A nanobody against a Bacteroidota tetrahydropyridine dicarboxylate acetyltransferase

The nanobody covered an acidic patch on 2,3,4,5-tetrahydropyridine-2,6-dicarboxylate N-acetyltransferase from Bacteroidota, formed by the end of a helix, neighbouring loops and a little of one strand.

The target sequence was: MYLYGASGHGKVVAEVAEESGYNIEAFIDENLMKEKVLNYPVLNEIPPHDIDVVISIGNNKVRKRIVEQGELFNYVTLFHPKAIVSKRVKIGEGTIVMPGATINALVRIGKHCIINTNASIDHDCTLEDFVHISPNAALGGNVYVGEGTHIGIGASVIQGITIGKWCTIGAGAVIISDIPDGCTVVGNPGKIIKSRSLKI

The starting nanobody was: QVQLQESGGGLVQAGGSLRLSCAASGSDLRIVRMGWYRQAPGKEREQVAGILEGGLTWYADSVKGRFTISRDNDTVYLQMNSLKPEDTAVYYCAANLVGLKRRRDDFAYWGQGTQVTVSS

Predicted starting complex, target first:
């Protein structure tokens, strides 16, 4: 398989792939800055055939841009062996589930998400495509998270909350009410400190 | 629809260099890949090189190490060095817009072509 992205996040994803029993052929990187990462070659070109790929880039907009280039990749879903994932979930292609993450029953997770280290996703949550749940974040039951939203390190979301698209939830924030699209939220309780239109 | 305008073709002696350019216009959608193809008389059109929006590239084996594809926004370039008589062909610019899944060698939009002639 190939890892699209040879930065620091790429190193973490490479270890997840190794621990899951995958053979890594190379990194692919748009910027040729290194010849090797973790003793794997780094390519500045795409191999000529359909390849197994995971996008190993933490930025949600960059992962979406790469998918939108329209290559016929076989996107791999990665599960670390130390993740605890209910058999009653649905998880989209290209999503990465990190060590210690817990995903409870009837959760639906979209494509190209990051469920980071020790994140907990309670029952009946829905995460749209390109969502990043940062380390130690916790979602209560029946939480909805819109496309491209980033839930910050150690943030907590009470049950039944809807969070819109392309939001940034600050580290350690406590979310107790619904959040509209395009908002940045910080603090305990969470307060919107920035909002932008996504209607373009 | 998107329109592609090639330039930079011409006559050059073997061992010489040329730089082709192709400007894309008339689309509000992102151009996610661009490429160069060539067709010699009596031969089928062949891929020369391609480039993604993010800068990743690929080359035909026959030109690798001699040709360099590059891109600046919606303009693609082909730097051709160490030219040989067998590089004589019509060179075509090609592009794809966002929203299509295609193989890397399958393009939806094409320019009119520019002649490259390499004399011995």
């Amino acid at each position: 398989m190939y890892l699209y992205g040879a930065s620091g996040h790429g190193k973490v994803v490479a270890e997840v792939a190794e621990e899951s029993g995958y053979n890594i052929e190379a990194f692919i990187d748009e910027n040729l800055m290194k010849e090797k990462v973790l003793n794997y070659p780094v390519l500045n070109e795409i191999p000529p055939h359909d390849i197994d790929v995971v996008i190993s880039i933490g930025n949600n907009k960059v992962r979406k841009r790469i998918v939108e280039q329209g290559e016929l990749f076989n996107y791999v879903t990665l599960f670390h062996p130390k993740a605890i994932v209910s058999k009653r979930v649905k998880i989209g292609e290209g999503t990465i589930v990190m060590p210690g993450a817990t995903i409870n029953a009837l959760v639906r997770i979209g494509k190209h998400c990051i469920i980071n280290t020790n994140a907990s996703i309670d029952h009946d949550c829905t995460l749209e495509d390109f969502v990043h749940i940062s380390p130690n974040a916790a979602l209560g039951g029946n939480v909805y998270v819109g496309e491209g939203t980033h839930i910050g390190i150690g943030a907590s979301v009470i049950q039944g909350i809807t969070i819109g698209k392309w939001c940034t939830i600050g580290a350690g924030a406590v979310i107790i009410s619904d959040i509209p699209d395009g908002c940045t939220v910080v603090g305990n309780p969470g307060k919107i400190i920035k909002s932008r239109s996504l209607k373009i | 629809q998107v329109q592609l305008q090639e330039s930079g073709g011409g006559l050059v002696q073997a061992g010489g260099s040329l730089r082709l350019s192709c400007a894309a216009s008339g689309s509000d959608l992102r151009i996610v890949r661009m490429g160069w193809y060539r067709q010699a008389p009596g031969k089928e059109r062949e891929q020369v090189a391609g480039i993604l929006e993010g800068g990743l590239t690929w080359y035909a084996d026959s030109v690798k190490g001699r040709f360099t594809i590059s891109r600046d926004n919606d303009t693609v370039y082909l730097q051709m060095n160490s030219l040989k008589p067998e590089d004589t062909a019509v060179y075509y610019c090609a592009a794809n817009l966002v929203g299509l899944k295609r193989r890397r060698d399958d393009f939806a939009y094409w320019g009119q072509g520019t002649q490259v002639t390499v004399s011995s």

All structures and changes in binding were computed, and none was checked by experiment. Numbering is sequential along each chain, not by an antibody scheme. Each round made substitutions in the parent sequence, the best binder design up to that point.

The first round put tyrosine in place of Val32 and proline in place of Leu97, and according to the prediction the variant bound far worse. Val32 in CDR1 had rested against target Gln69, while Leu97 had no stable partner. No reliable complex emerged, perhaps because the ring crowded the helix or proline distorted CDR3.

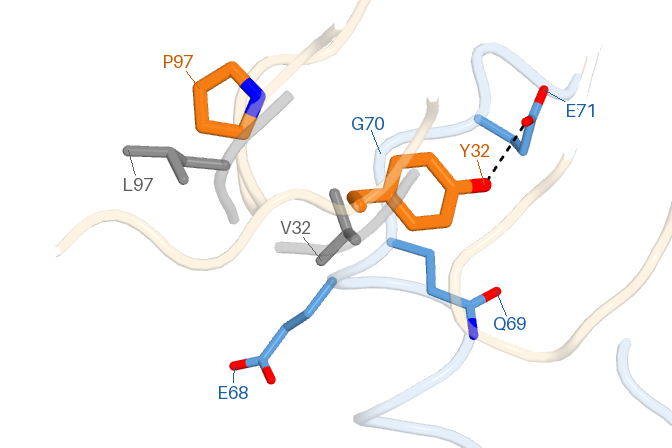
Tyrosine in place of Val32 and proline in place of Leu97 near target Glu68 to Glu71, with old side chains gray, new ones orange and target residues blue. Throughout, dashed lines are the polar contacts of just the one model drawn; the text counts only contacts that most of the models share.

With methionine in place of Leu52, valine in place of Thr57 and leucine in place of Arg102, engagement was expected to be preserved. Met52 kept target Ile46 and Gln69 but lost Glu71, which binder Arg104 picked up through a backbone hydrogen bond. Position 57 remained peripheral. Leu102 retained the main-chain bond to target Gly70, which evidently needed no arginine. The parent sequence stayed.

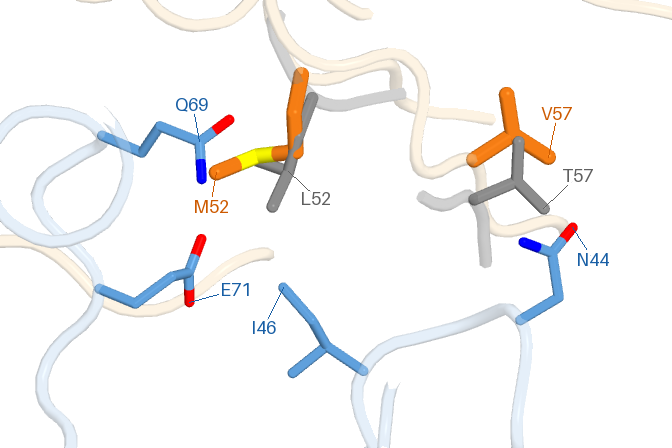
Methionine in place of Leu52 and valine in place of Thr57, with target Asn44, Ile46, Gln69 and Glu71.

Predicted affinity fell sharply with glutamate in place of Arg33 and prolines in place of Arg102 and Arg103. Arg33 and Arg103 had formed salt bridges with target Glu71 and Asp50. The variant could not be placed reliably; charge repulsion and a constrained CDR3 were both plausible causes.

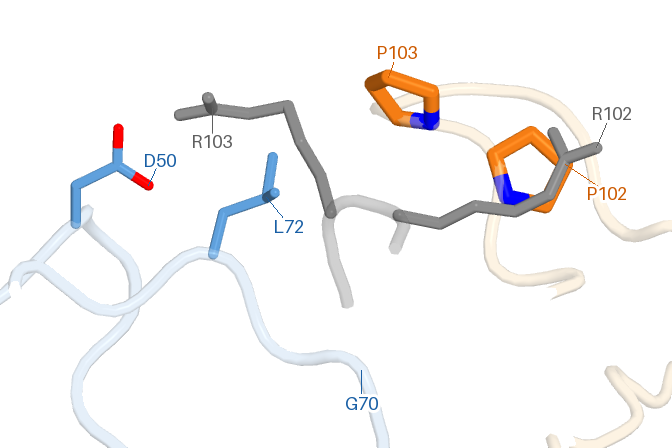
Prolines in place of Arg102 and Arg103, overlaid on the parent pose, with target Asp50, Gly70 and Leu72.

Methionine in place of Leu52 with serine in place of Thr57 was predicted to bind much like the parent sequence. Met52 kept all of leucine's partners, as suits a similarly sized hydrophobic residue. Ser57 gained a main-chain hydrogen bond to target Ile46 without evident benefit, and neither substitution was kept.

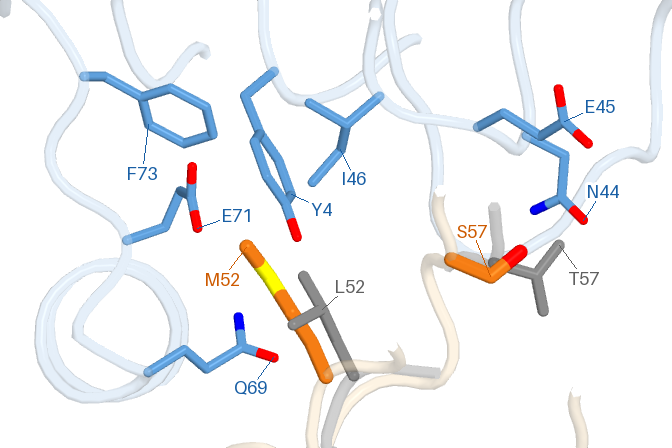
Methionine in place of Leu52 and serine in place of Thr57, with target Asn44, Ile46, Gln69 and Glu71.

With serine in place of Leu52, valine in place of Leu56 and serine in place of Lys101, engagement was expected to be severely impaired. Leu56 had nestled among target Tyr4, Ile28, Glu30, Asn44 and Ile46, and Lys101 against Gly70 and Leu72. Shortening both leucines probably removed much nonpolar packing, though no dependable model showed this.

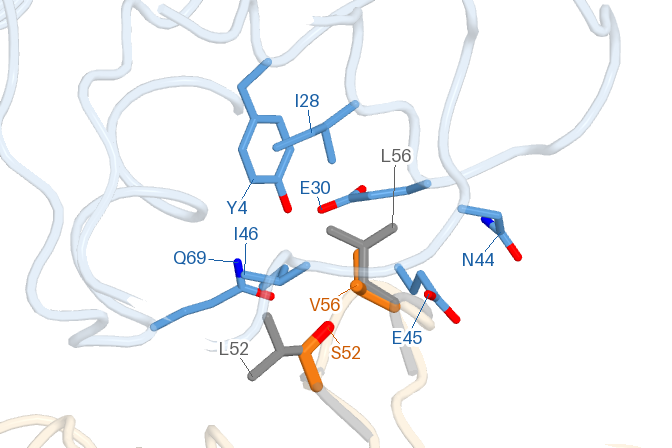
Valine in place of Leu56 and serine in place of Leu52, overlaid on the parent pose, with target Tyr4, Ile28, Ile46 and Gln69.

The next variant carried isoleucine in place of Leu52, proline in place of Gly54 and lysine in place of Arg102, and its computed affinity dropped steeply. The backbone of Gly54 had hydrogen-bonded to target Gln69. Proline, rigid and lacking an amide hydrogen, was the natural suspect, but the complex was too uncertain to tell.

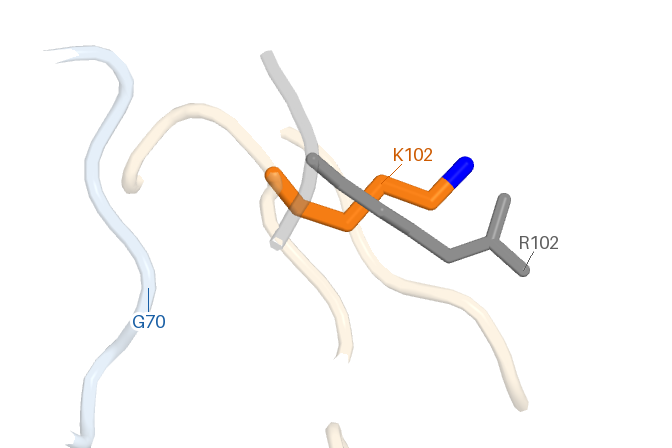
Lysine in place of Arg102, with target Gly70.

Glutamine in place of Leu56 with tryptophan in place of Lys101 was predicted to bind far worse. No clear binding mode remained. A polar amide may have suited target Ile28 and Ile46 poorly, although the indole introduced near target Gly70 could also have contributed.

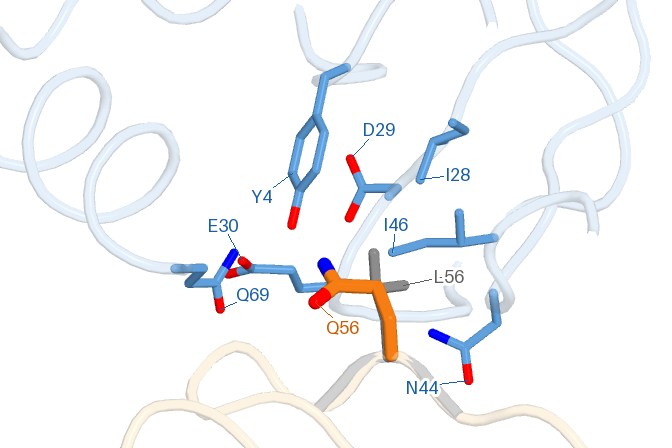
Glutamine in place of Leu56, overlaid on the parent pose, with target Tyr4, Ile28 and Ile46.

With proline in place of Arg33, aspartate in place of Gly54 and glutamate in place of Arg103, engagement was expected to suffer badly. The arginines that had paired with target Glu71 and Asp50 were gone, and the binder found no convincing position. Adding carboxylates against an acidic surface probably compounded the loss.

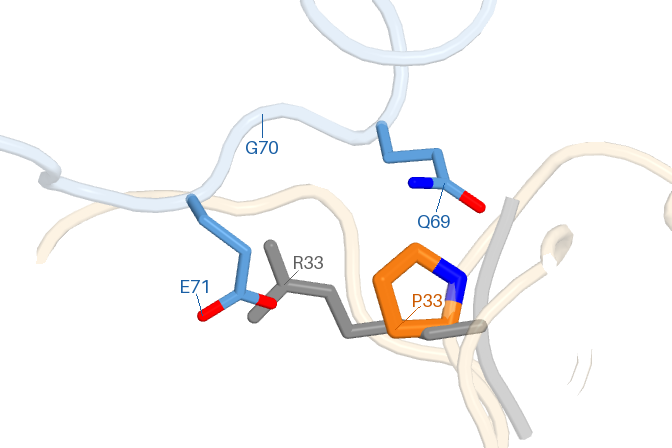
Proline in place of Arg33, overlaid on the parent pose, with target Gln69, Gly70 and Glu71.

For tryptophan in place of Val32 with tyrosine in place of Arg102, modelled affinity decreased greatly. The old residues had met target Gln69 and Gly70; the new contacts could not be established. As in the first round, a ring may have been too large at position 32.

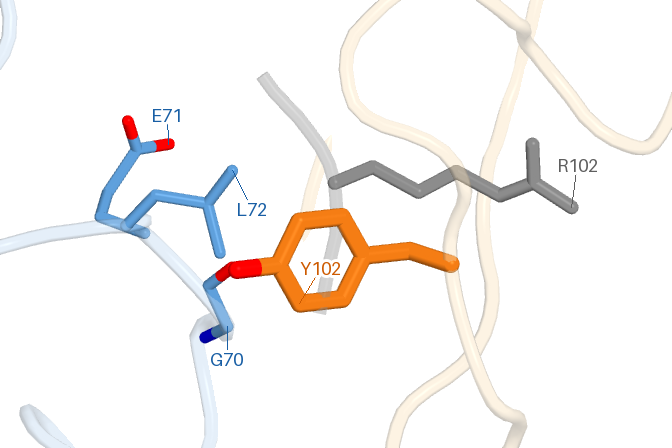
Tyrosine in place of Arg102, overlaid on the parent pose, with target Gly70, Glu71 and Leu72.

Asparagine in place of Val32 with tyrosine in place of Leu52 bound far worse, according to the prediction. Both aliphatic residues had leaned on target Gln69, and no credible arrangement replaced theirs. Asparagine is small, so its polarity or the bulk of Tyr52 seemed likelier than crowding at position 32.

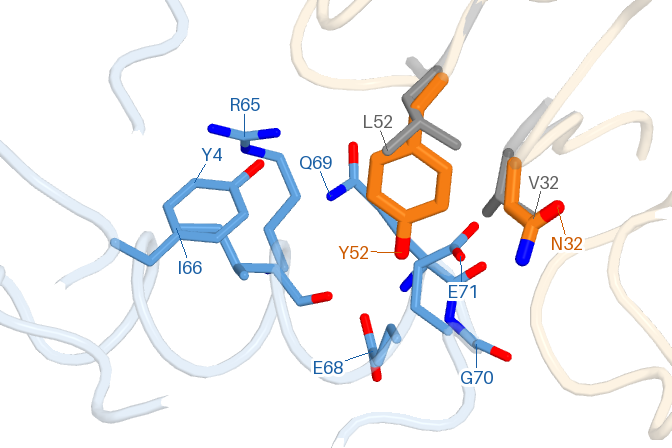
Tyrosine in place of Leu52 and asparagine in place of Val32, overlaid on the parent pose, with target Tyr4, Gln69 and Glu71.

With valine in place of Leu52, phenylalanine in place of Val98 and tryptophan in place of Arg102, engagement was expected to weaken drastically. Val98 had lain against target Glu68. Lost reach at position 52 or added bulk in CDR3 could have been responsible, but there was no trustworthy structure to inspect.

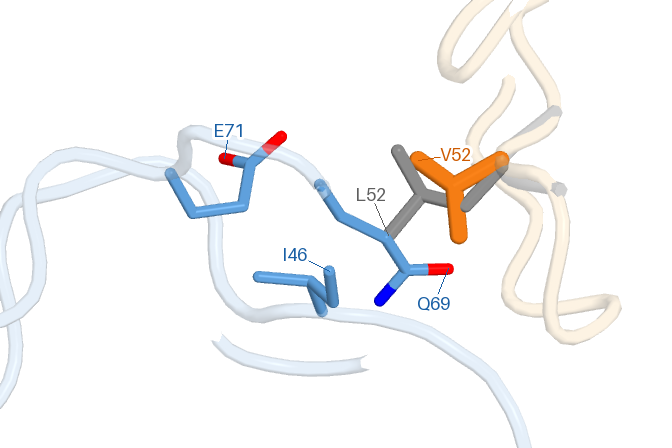
Valine in place of Leu52, overlaid on the parent pose, with target Ile46, Gln69 and Glu71.

For glycine in place of Leu29, leucine in place of Gly54 and glutamine in place of Val98, predicted affinity increased. Leu54 kept the backbone bond to target Gln69 and laid a side chain across Arg65, Ile66 and Gln69, covering helix surface that glycine could not. Gln98 added a hydrogen bond to target Glu68, while position 29 still had no stable partner. Binder Glu53 gained a salt bridge to target Arg65 and a backbone bond to Gln69, although binder Arg30 now sat near the like charge of Arg65. All three substitutions entered the parent sequence, with their individual shares unresolved.

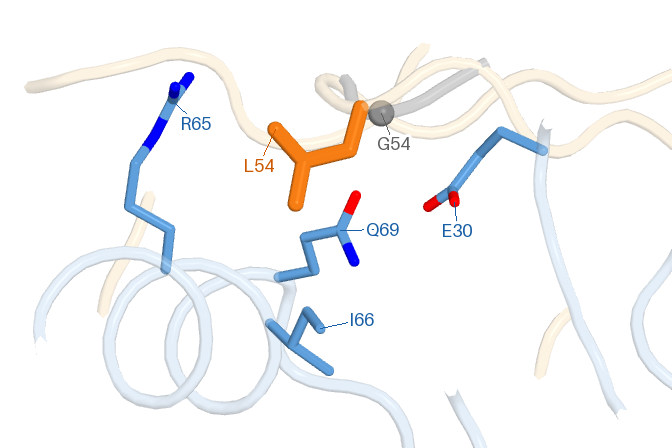
Leucine in place of Gly54, with target Glu30, Arg65, Ile66 and Gln69.

Aspartate in place of Arg33 with methionine in place of Arg103 was predicted to bind far worse than this new parent. Neither could recreate the salt bridges to target Glu71 and Asp50, and Asp33 probably repelled Glu71. The binder's placement became uncertain.

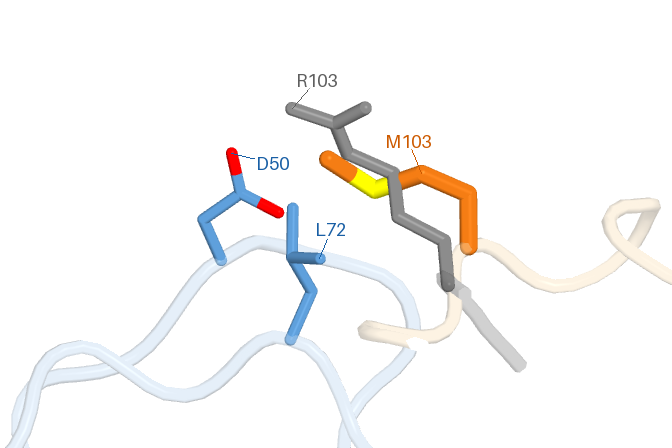
Methionine in place of Arg103, overlaid on the parent pose, with target Asp50 and Leu72.

With asparagine in place of Leu52 and tryptophan in place of Arg102, engagement was expected to be greatly impaired. Leu52 had touched target Ile46, Gln69 and Glu71, and the Arg102 backbone had bonded to Gly70 and Leu72. Polarity at one site or bulk at the other might explain the poorly defined complex.

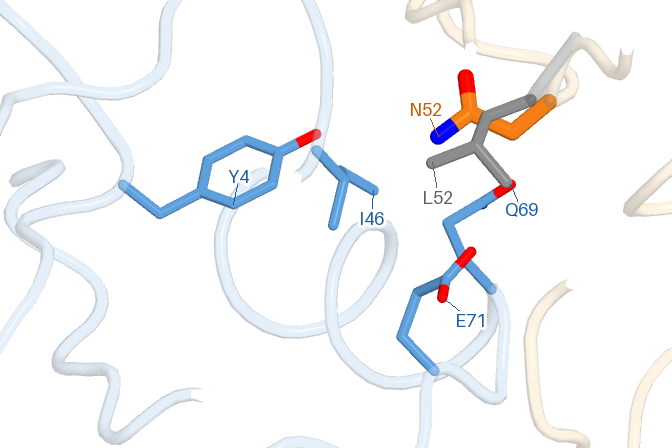
Asparagine in place of Leu52, with target Tyr4, Ile46, Gln69 and Glu71.

For tyrosine in place of Arg30 with arginine in place of Leu56, computed affinity plunged. This removed a salt bridge to target Glu68 and put a charge where leucine had met target Tyr4, Ile28 and Ile46. Burying that charge would probably be costly, though the new geometry was unreliable.

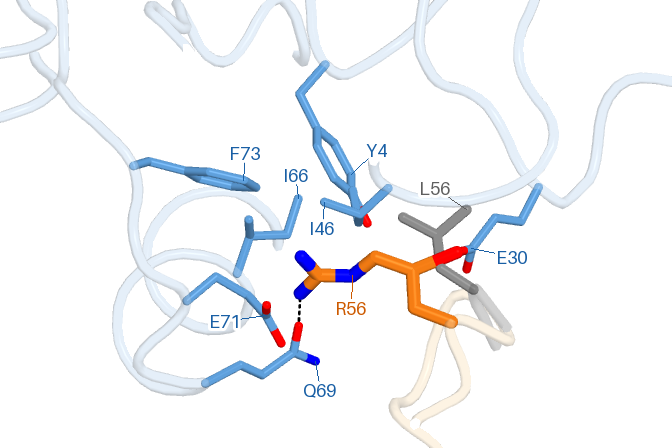
Arginine in place of Leu56, with target Tyr4, Glu30, Ile46 and Ile66.

Methionine in place of Arg33 with tyrosine in place of Lys101 bound better, according to the prediction. Met33 gave up the salt bridge to target Glu71 and only grazed Gln69 and Leu72, while Tyr101 lay on target Gly70 as lysine had. Binder Leu52 traded target Ile46 and Glu71 for Leu72, Leu54 reached target Glu30, Thr57 gained a main-chain bond to target Asn44, and Arg30 lost its bridge to target Glu68. The substituted residues' own contacts did not explain the gain, which may have come from CDR2 resettling. Both substitutions were carried forward.

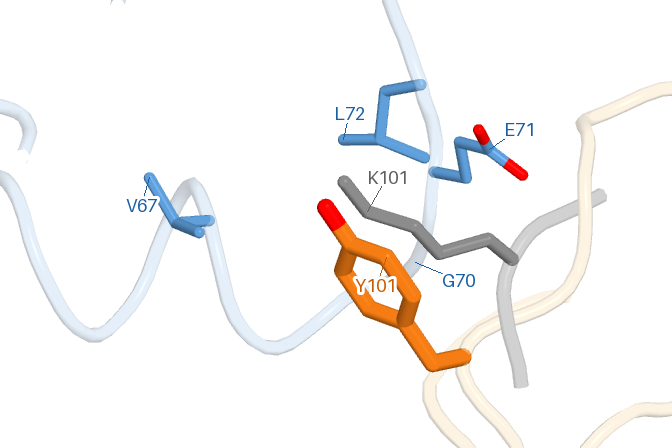
Tyrosine in place of Lys101, with target Val67, Gly70, Glu71 and Leu72.

With arginine in place of Met33, valine in place of Gln98 and lysine in place of Tyr101, engagement was expected to be about the same. The salt bridges to target Glu71 and Glu68 returned and the CDR2 shifts reversed, while Val98 could not hydrogen-bond to Glu68 and Lys101 made only glancing contacts. The parent sequence was retained. Since this variant differed from the start only by Gly29 and Leu54, that pair appeared to carry much of the overall gain.

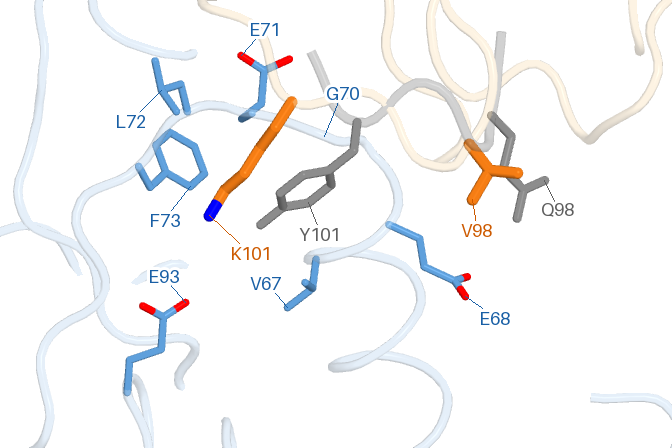
Lysine in place of Tyr101 and valine in place of Gln98, with target Glu68, Gly70, Glu71 and Leu72.

For glycine in place of Leu54 and arginines in place of Thr57 and Tyr101, predicted affinity decreased. Arg57 kept the main-chain bonds to target Asn44 and Ile46, and Arg101 paired with target Glu71. However, Gly54 lost the helix packing, and both it and binder Glu53 lost backbone bonds to target Gln69. The new salt bridge apparently could not compensate, and the parent sequence stood.

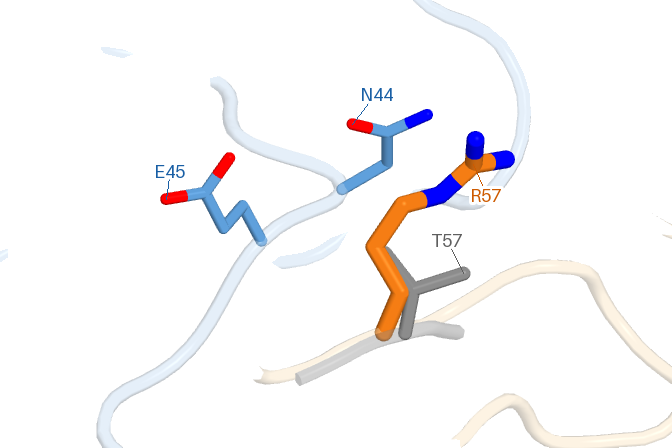
Arginine in place of Thr57, with target Asn44 and Glu45.

The best design overall carried Gly29, Met33, Leu54, Gln98 and Tyr101. It was predicted to bind far better than the start, with moderate confidence in its interface.

Its sequence was: QVQLQESGGGLVQAGGSLRLSCAASGSDGRIVMMGWYRQAPGKEREQVAGILELGLTWYADSVKGRFTISRDNDTVYLQMNSLKPEDTAVYYCAANLQGLYRRRDDFAYWGQGTQVTVSS

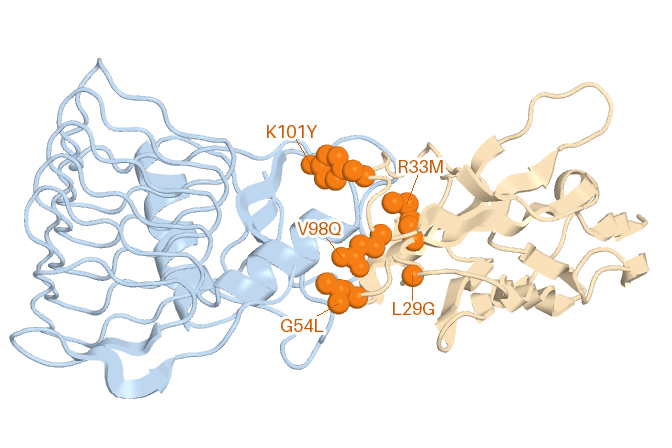
The final complex, with the target pale blue, the binder pale orange and side chains that differ from the start as orange spheres.

The predictions favored a binder built around aliphatic residues in CDR2: leucine or methionine at 52, leucine at 54 against the target helix, and leucine at 56 against target Tyr4, Ile28 and Ile46. Around these lay a small valine at 32, main-chain bonds from 57 and 102 that survived some side-chain changes, and salt bridges from binder Lys64 and Arg103 to target Glu45 and Asp50. There was latitude for methionine or arginine at 33, glutamine or valine at 98, and tyrosine or lysine at 101. The predictions disfavored acids at 33, 54 or 103, prolines in the binding loops, rings at 32, and shorter or polar residues at 52 and 56, although each of these was tested only alongside other substitutions.